Scientist: The target is a VOC domain-containing protein, and the binder is an antibody Fv with a heavy chain (HC) and a light chain (LC), each numbered sequentially.

The target sequence is: MLSSAPVFSSYSVNSLNEAKTFYQQVLGLSVTESPEPMGVLQLQLTGGHNIIIYPKKNHVPATFTVLNFKVKDVEATVDALAAKGVVFEHYTGEIQTDAKGIMRGNGPVIAWFKDPAGNILSVIQE

The starting antibody is: VH: QVQLQESGPGLVKPSETLSLTCTVSGFSVIFRNLHWVRQAPGKGLEWLGVIKYDGKTDYNTPFTSRLTISVDTSKNQFSLKLSSVTAADTAVYYCARFQFLVLDHWGQGTLVTVSS VL: EIVLTQSPDFQSVTPKEKVTITCRASQSVEYYLHWYQQKPDQSPKLLIKHASLLNSGIPSRFSGSGSGTDFTLTINSLEAEDAATYYCQQSYALPFTFGQGTKLEIK

This is the structural model for those sequences.
């Protein structure tokens, strides 16, 4: 029943226009906008995953990562995005990131950043 | 609330060094692409250079031998020094933040006059 | 270096009219073209980012279009407060460059 159902994931933003700019122009993703009656963004992602981004007047960003990008080289990806003005999160304590915001430890190499609505995204080593 | 504010001497003598500081609030200068732009009186806007997120700098070609851009993370500031100034360097100087592929916030500007 | 050429350099306009300002790049800048408004003794104010996206707080009478080498800023119904100098700017490649500016005055 559900095991064969097509699926998509979704999360909200506080400005659809600002989100479109970020996901399409800054991240370079293929983005389709559905303007009516309820405007949403659809992210056309590799690997067959569909993400729907919808506007919400009272949007509050989650405190957890909503989308993870598997990349071949985390440091190269961090450098490319930072050159576009993306700001990576820096952590101290039990989870520690380096000067670029990259965590290297017993788990996968990973770095976190936010979209304009404060949603947390990551790039993670394949 | 993002704000940038230029400060420094408004008058500089020819052949001396012009030195300006940009103080920012509402964001940290750490790992940011931070720019300087100027505008001579009655003229257009001229990009001077950037200090990038990794600390490396890029300067517009006419300024490569005279311009230094630096950051002071402890004061949340970044700075411009332009050596060997002439009257041609008289301008309003702006600091600006580069985020998501655009200079999205600018300081209010400070006029620097190069005169004897 | 990428040269941005605006047209016209100057325009005297009547309130409520539609105003069109063009910016042509010497090579493709894709969508990395932005528009600023500057009033006397003020810093530039971002109006349009990424060719067509209205910056937060900017009135909807402003719009932008174009990609590659040819871009247009449109003020759909001019208001007196829109008297200013307008600049296009590219962020496709360093050094960043600006158009020479278009000054709008009210008749």
């Amino acid at each position: 029943m559900l095991s064969s159902a097509p699926v998509f994931s979704s999360y909200s933003v506080n400005s659809l226009n600002e989100a479109k700019t970020f996901y399409q122009q800054v991240l370079g993703l293929s983005v389709t906008e559905s303007p009516e009656p309820m405007g949403v963004l659809q992210l056309q992602l590799t690997g067959g995953h569909n993400i729907i981004i919808y506007p919400k007047k009272n949007h509050v960003p989650a405190t957890f990562t909503v989308l993870n990008f598997k990349v071949k080289d985390v440091e190269a990806t961090v450098d490319a995005l930072a050159a576009k003005g993306v700001v990576f999160e820096h952590y101290t304590g039990e989870i520690q990131t380096d000067a670029k915001g990259i965590m290297r430890g017993n788990g996968p190499v990973i770095a976190w950043f936010k979209d304009p609505a404060g949603n947390i995204l990551s790039v993670i080593q394949e | 609330q993002v704000q940038l504010q230029e400060s420094g001497p408004g008058l500089v003598k020819p052949s001396e060094t012009l030195s300006l500081t940009c103080t920012v609030s509402g964001f940290s200068v750490i790992f940011r692409n931070l720019h300087w732009v100027r505008q001579a009186p009655g003229k257009g806007l001229e990009w001077l250079g950037v200090i990038k997120y990794d600390g490396k700098t890029d300067y517009n070609t006419p300024f490569t031998s005279r311009l230094t851009i630096s950051v002071d993370t402890s004061k949340n500031q970044f700075s411009l020094k332009l050596s060997s100034v002439t009257a041609a360097d008289t301008a309003v100087y702006y600091c600006a933040r580069f985020q998501f592929l655009v200079l999205d916030h600018w300081g209010q500007g400070t006029l620097v006059t190069v005169s004897s | 270096e990428i040269v941005l050429t605006q047209s016209p350099d100057f325009q005297s306009v009547t309130p409520k009219e539609k105003v069109t300002i063009t910016c042509r790049a010497s090579q493709s800048v894709e969508y990395y073209l932005h528009w600023y408004q500057q009033k006397p003794d003020q810093s530039p104010k971002l109006l349009i980012k990424h060719a067509s996206l209205l910056n937060s707080g900017i009135p909807s009478r402003f719009s932008g279009s174009g990609s590659g080498t040819d871009f247009t800023l449109t003020i759909n119904s001019l208001e007196a407060e829109d008297a200013a100098t307008y600049y296009c700017q590219q962020s496709y490649a360093l050094p960043f460059t600006f158009g020479q500016g278009t000054k709008l005055e009210i008749k």

What does the site look like?

Colleague: It spans the target's helical stretches at N17 to V26 and D79 to K84, along with loop residues such as V86, V87, H90 and P116. All the structures and changes in binding here come from computation, not measurement. Each mutant is compared with the parent, meaning the best design so far.

Scientist: Take HC F100->R with LC Y31->K. HC F100, in CDR-H3, rests against target F22, V86 and P116, and its backbone hydrogen-bonds to that of K84. LC Y31, in CDR-L1, touches target Q25. Is this mutant an upgrade or a downgrade?

Colleague: A large predicted downgrade, with no reliable bound arrangement. Arginine's charge probably suits that hydrophobic patch poorly, but the effects of the two swaps can't be separated.

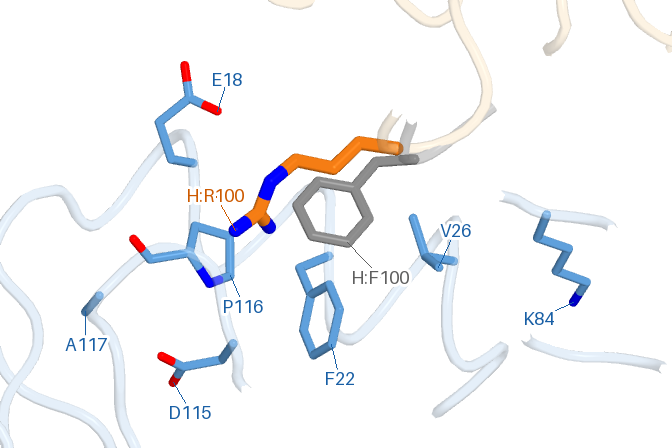
HC F100->R is overlaid on the parent's pose near target F22, K84 and P116, with the old side chain gray, the new one orange and target residues blue. The close-ups each come from a single predicted structure, whose polar contacts are dashed; the text goes by what most predictions agree on, which may be fewer bonds.

Scientist: HC L101, also in CDR-H3, contacts target V26 and K84 and makes a backbone hydrogen bond with K84. How does HC L101->I alter recognition?

Colleague: Predicted recognition is about unchanged, so the parent stays. Isoleucine keeps those contacts, probably because it offers a similar amount of hydrocarbon despite branching differently.

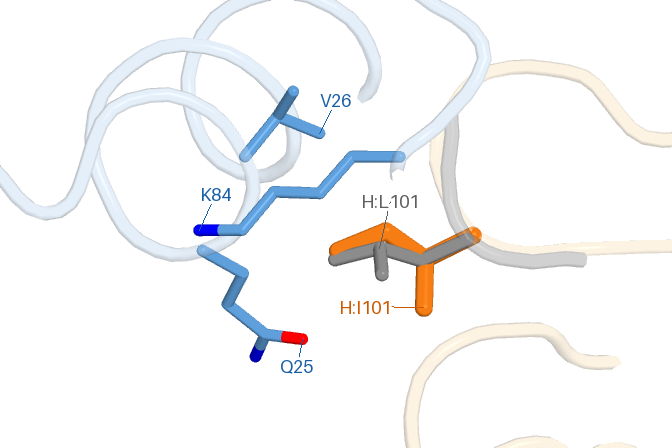
HC L101->I is shown with target Q25, V26 and K84.

Scientist: HC R32, in CDR-H1, lies against target V87. Is HC R32->Y better, worse or the same as the parent?

Colleague: Far worse, as modelled, and the antibody can't be placed with confidence. A rigid ring may be harder to accommodate than a flexible chain in this particular parent, though the contacts don't establish why.

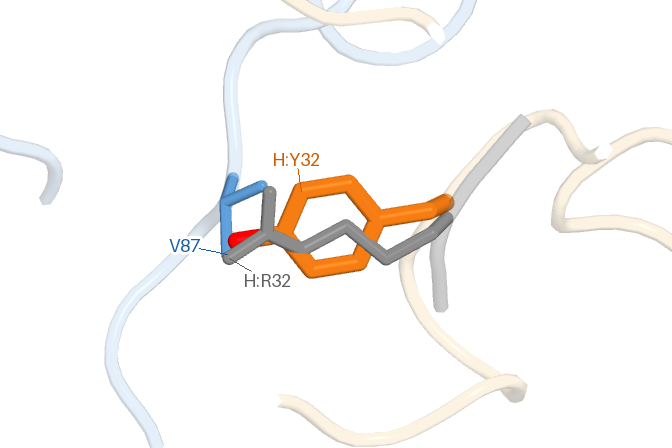
HC R32->Y is shown beside target V87.

Scientist: Back at the leucine touching target V26 and K84, is HC L101->Y a step up or down?

Colleague: A long step down in predicted binding, leaving no trustworthy contacts to read. Tyrosine is likely too bulky for a space that accepts leucine or isoleucine.

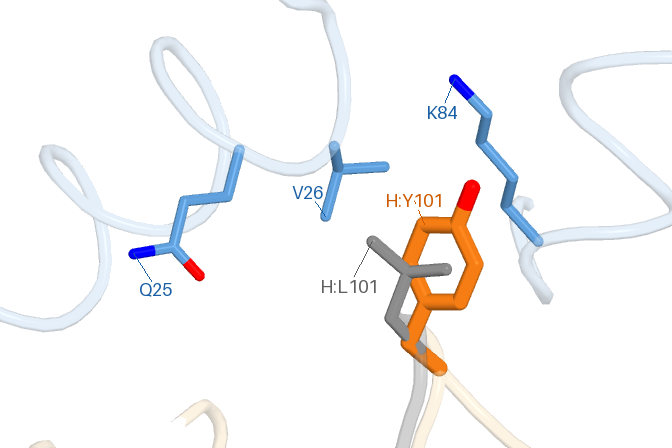
HC L101->Y is shown with target Q25, V26 and K84.

Scientist: HC Y53, in CDR-H2, hydrogen-bonds to the side chain and backbone of target D79, and nestles against D79, A82 and A83. What does HC Y53->L do to recognition?

Colleague: Predicted recognition worsens sharply, and the pose becomes uncertain. Leucine has neither a hydroxyl for those hydrogen bonds nor a flat ring to cover the alanines, and either loss could matter.

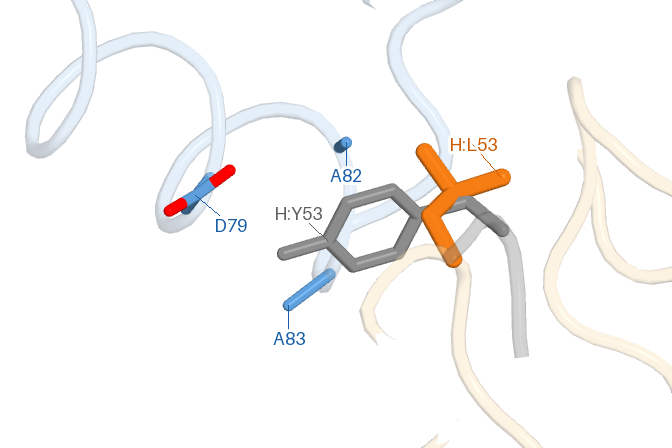
HC Y53->L is shown with target D79, A82 and A83.

Scientist: HC F98, in CDR-H3, leans on target K84. Does HC F98->Y come out better, worse or the same?

Colleague: Worse in the prediction, without a dependable pose. The swap adds only a hydroxyl, so the ring's tip may lack room or a partner for a polar group.

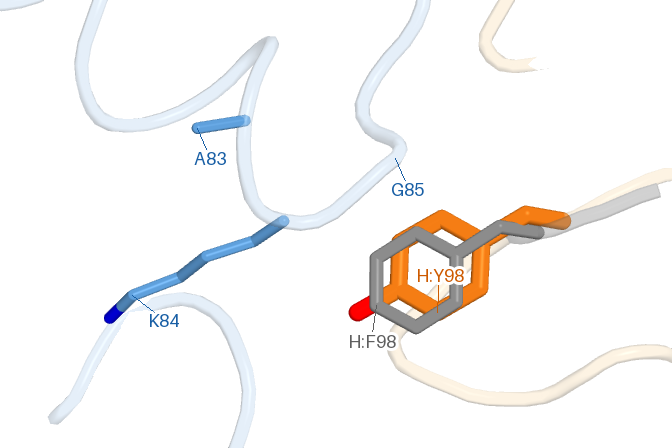
HC F98->Y is shown with target A83, K84 and G85.

Scientist: HC F100->Q, on its own, replaces the ring that meets target F22, V86 and P116. Upgrade or downgrade?

Colleague: A large computed downgrade, with no convincing placement on the target. Glutamine could still offer the backbone hydrogen bond, so the hydrophobic ring is probably what is missed. That also fits the mutant carrying arginine here.

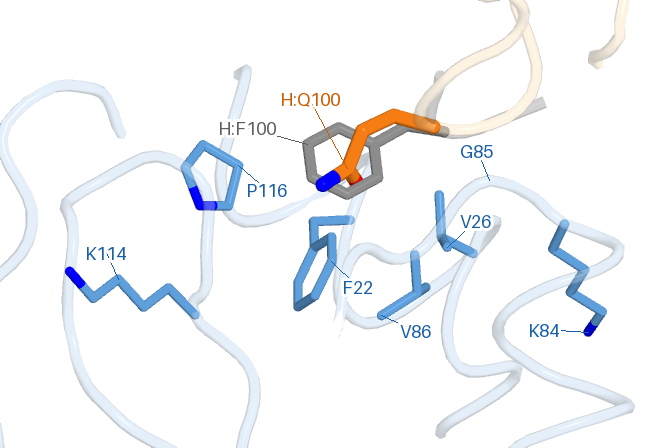
HC F100->Q is shown with target F22, K84, V86 and P116.

Scientist: HC L101->G removes the side chain that touches target V26 and K84. How does recognition respond?

Colleague: It is predicted to worsen greatly, and no clear pose emerges. Glycine probably leaves a gap and loosens the loop. Taken together, the swaps here suggest a need for a medium-sized aliphatic side chain.

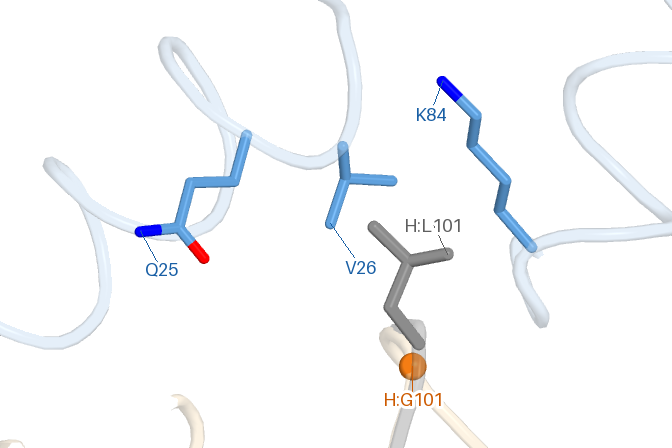
HC L101->G is shown with target Q25, V26 and K84.

Scientist: The parent is still the starting design, with LC Y31 against target Q25. Is LC Y31->G better, worse or the same?

Colleague: Better, by prediction, and it becomes the parent. Glycine only grazes Q25. The ring may have cost more in fit than its contact was worth, although the contacts alone don't explain the gain.

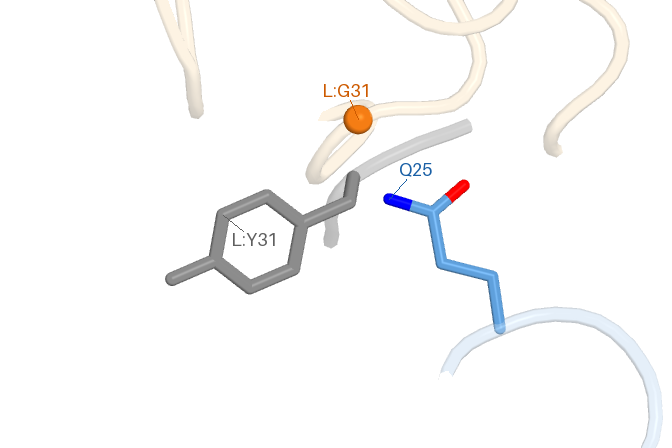
LC Y31->G is shown beside target Q25.

Scientist: Its CDR-L1 neighbour, LC Y32, lies against target Q25 and hydrogen-bonds to that residue's backbone. Is LC Y32->V an upgrade or a downgrade?

Colleague: A large predicted upgrade, and it is carried forward. Valine loses the hydrogen bond and hardly reaches Q25, so no new contact accounts for this. Perhaps less bulk beside this helix lets the rest of the interface settle.

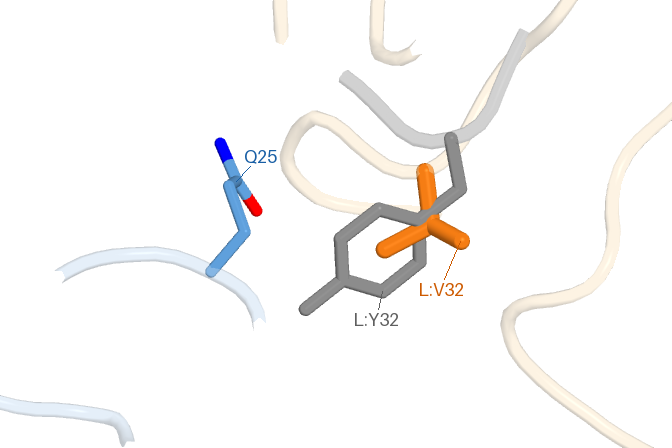
LC Y32->V is shown beside target Q25.

Scientist: Now pair HC F31->G with LC G31->K. HC F31, in CDR-H1, touches target H90 and A99, while LC G31 just brushes target Q25. How does the pair alter recognition?

Colleague: Modelled recognition improves greatly, making this mutant the parent. HC G31 only skims target V86 and V87, but HC I30 now meets target H90. LC K31 lies along target Q25, and LC L53 picks up a contact with target T21. Removing the ring may let CDR-H1 sit closer, and lysine may supply a flexible contact, but neither swap can be credited alone.

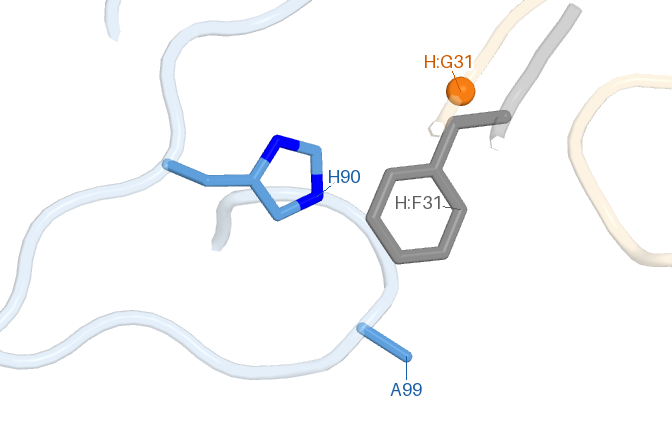
HC F31->G is shown with target H90 and A99.

Scientist: In this parent, HC R32 still touches target V87. Is HC R32->Y better, worse or the same here?

Colleague: About the same in predicted binding, so arginine stays. Tyrosine keeps the V87 contact, while HC Y53 loses touch with target A83. This swap was very damaging earlier, so its effect depends on the surroundings. Losing the adjacent HC F31 ring may have made room, though the LC has changed too.

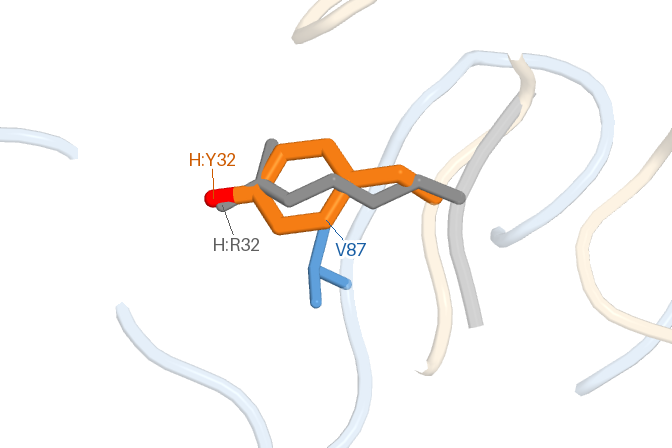
HC R32->Y is shown next to target V87.

Scientist: HC G31 makes only glancing contact with target V86 and V87. Is HC G31->H a step up or down?

Colleague: A predicted step down, so glycine stays. Histidine touches target H90 and A99, hydrogen-bonding to H90 and to the backbone of A99. However, HC I30 loses target H90, and HC Y53 loses target A83. A ring here seems to displace contacts worth more than those it adds.

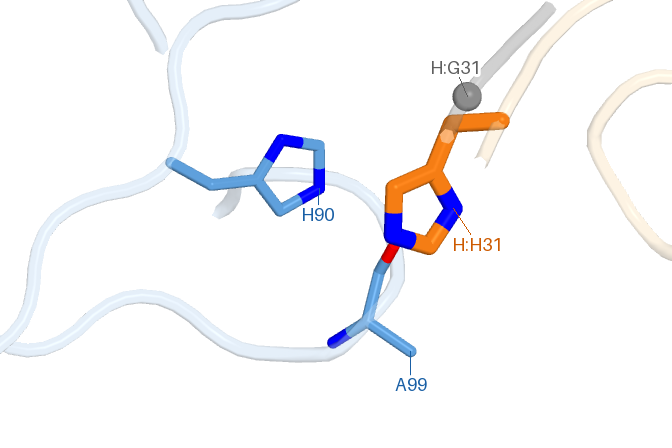
HC G31->H is shown with target H90 and A99.

Scientist: LC Y92 and A93, in CDR-L3, have no lasting contact with the target. How do LC Y92->F and LC A93->S together affect recognition?

Colleague: Predicted recognition is essentially unchanged, and the parent is kept. Neither new residue engages the target consistently, which probably explains the small effect.

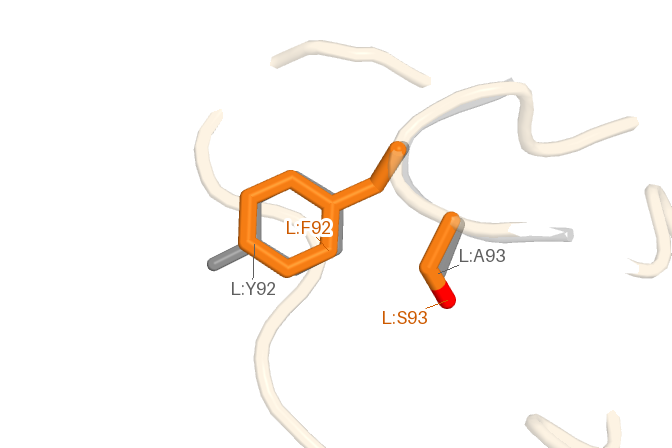
LC Y92->F and LC A93->S are shown, with no target residue near enough to draw.

Scientist: Which design is best overall?

Colleague: The one that differs from the start by HC F31->G, LC Y31->K and LC Y32->V. It is predicted to bind far better than the start, with a confidently modelled interface.

Its sequence is: VH: QVQLQESGPGLVKPSETLSLTCTVSGFSVIGRNLHWVRQAPGKGLEWLGVIKYDGKTDYNTPFTSRLTISVDTSKNQFSLKLSSVTAADTAVYYCARFQFLVLDHWGQGTLVTVSS VL: EIVLTQSPDFQSVTPKEKVTITCRASQSVEKVLHWYQQKPDQSPKLLIKHASLLNSGIPSRFSGSGSGTDFTLTINSLEAEDAATYYCQQSYALPFTFGQGTKLEIK

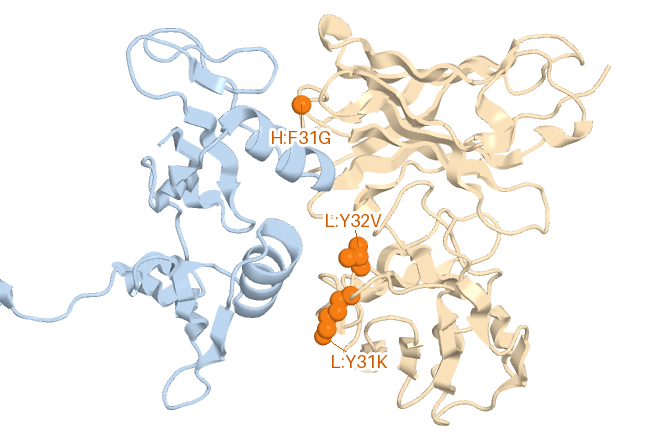
The whole final complex is shown with the target pale blue, the binder pale orange and the side chains that differ from the start as orange spheres.

Scientist: So what does this target want from a binder?

Colleague: The predictions favor a hydrophobic CDR-H3 whose backbone hydrogen-bonds to target K84 and G85. That means phenylalanine at HC 100 for target F22, V86 and P116, leucine or isoleucine at HC 101 for target V26 and K84, and phenylalanine at HC 98. They also favor tyrosine at HC 53, hydrogen-bonded to target D79. The hydrogen bond from HC N33 to the backbone of target A82 and the salt bridge from LC K49 to target E18 persist, though no swap tests them.

Around that core, they favor glycine at HC 31, valine at LC 32, and glycine or flexible lysine at LC 31, with lysine judged only in paired swaps. They argue against polar replacements at HC 100, a hydroxyl at HC 98, big size changes at HC 101, and rings at HC 31, LC 31 or LC 32, even where a ring brings a hydrogen bond.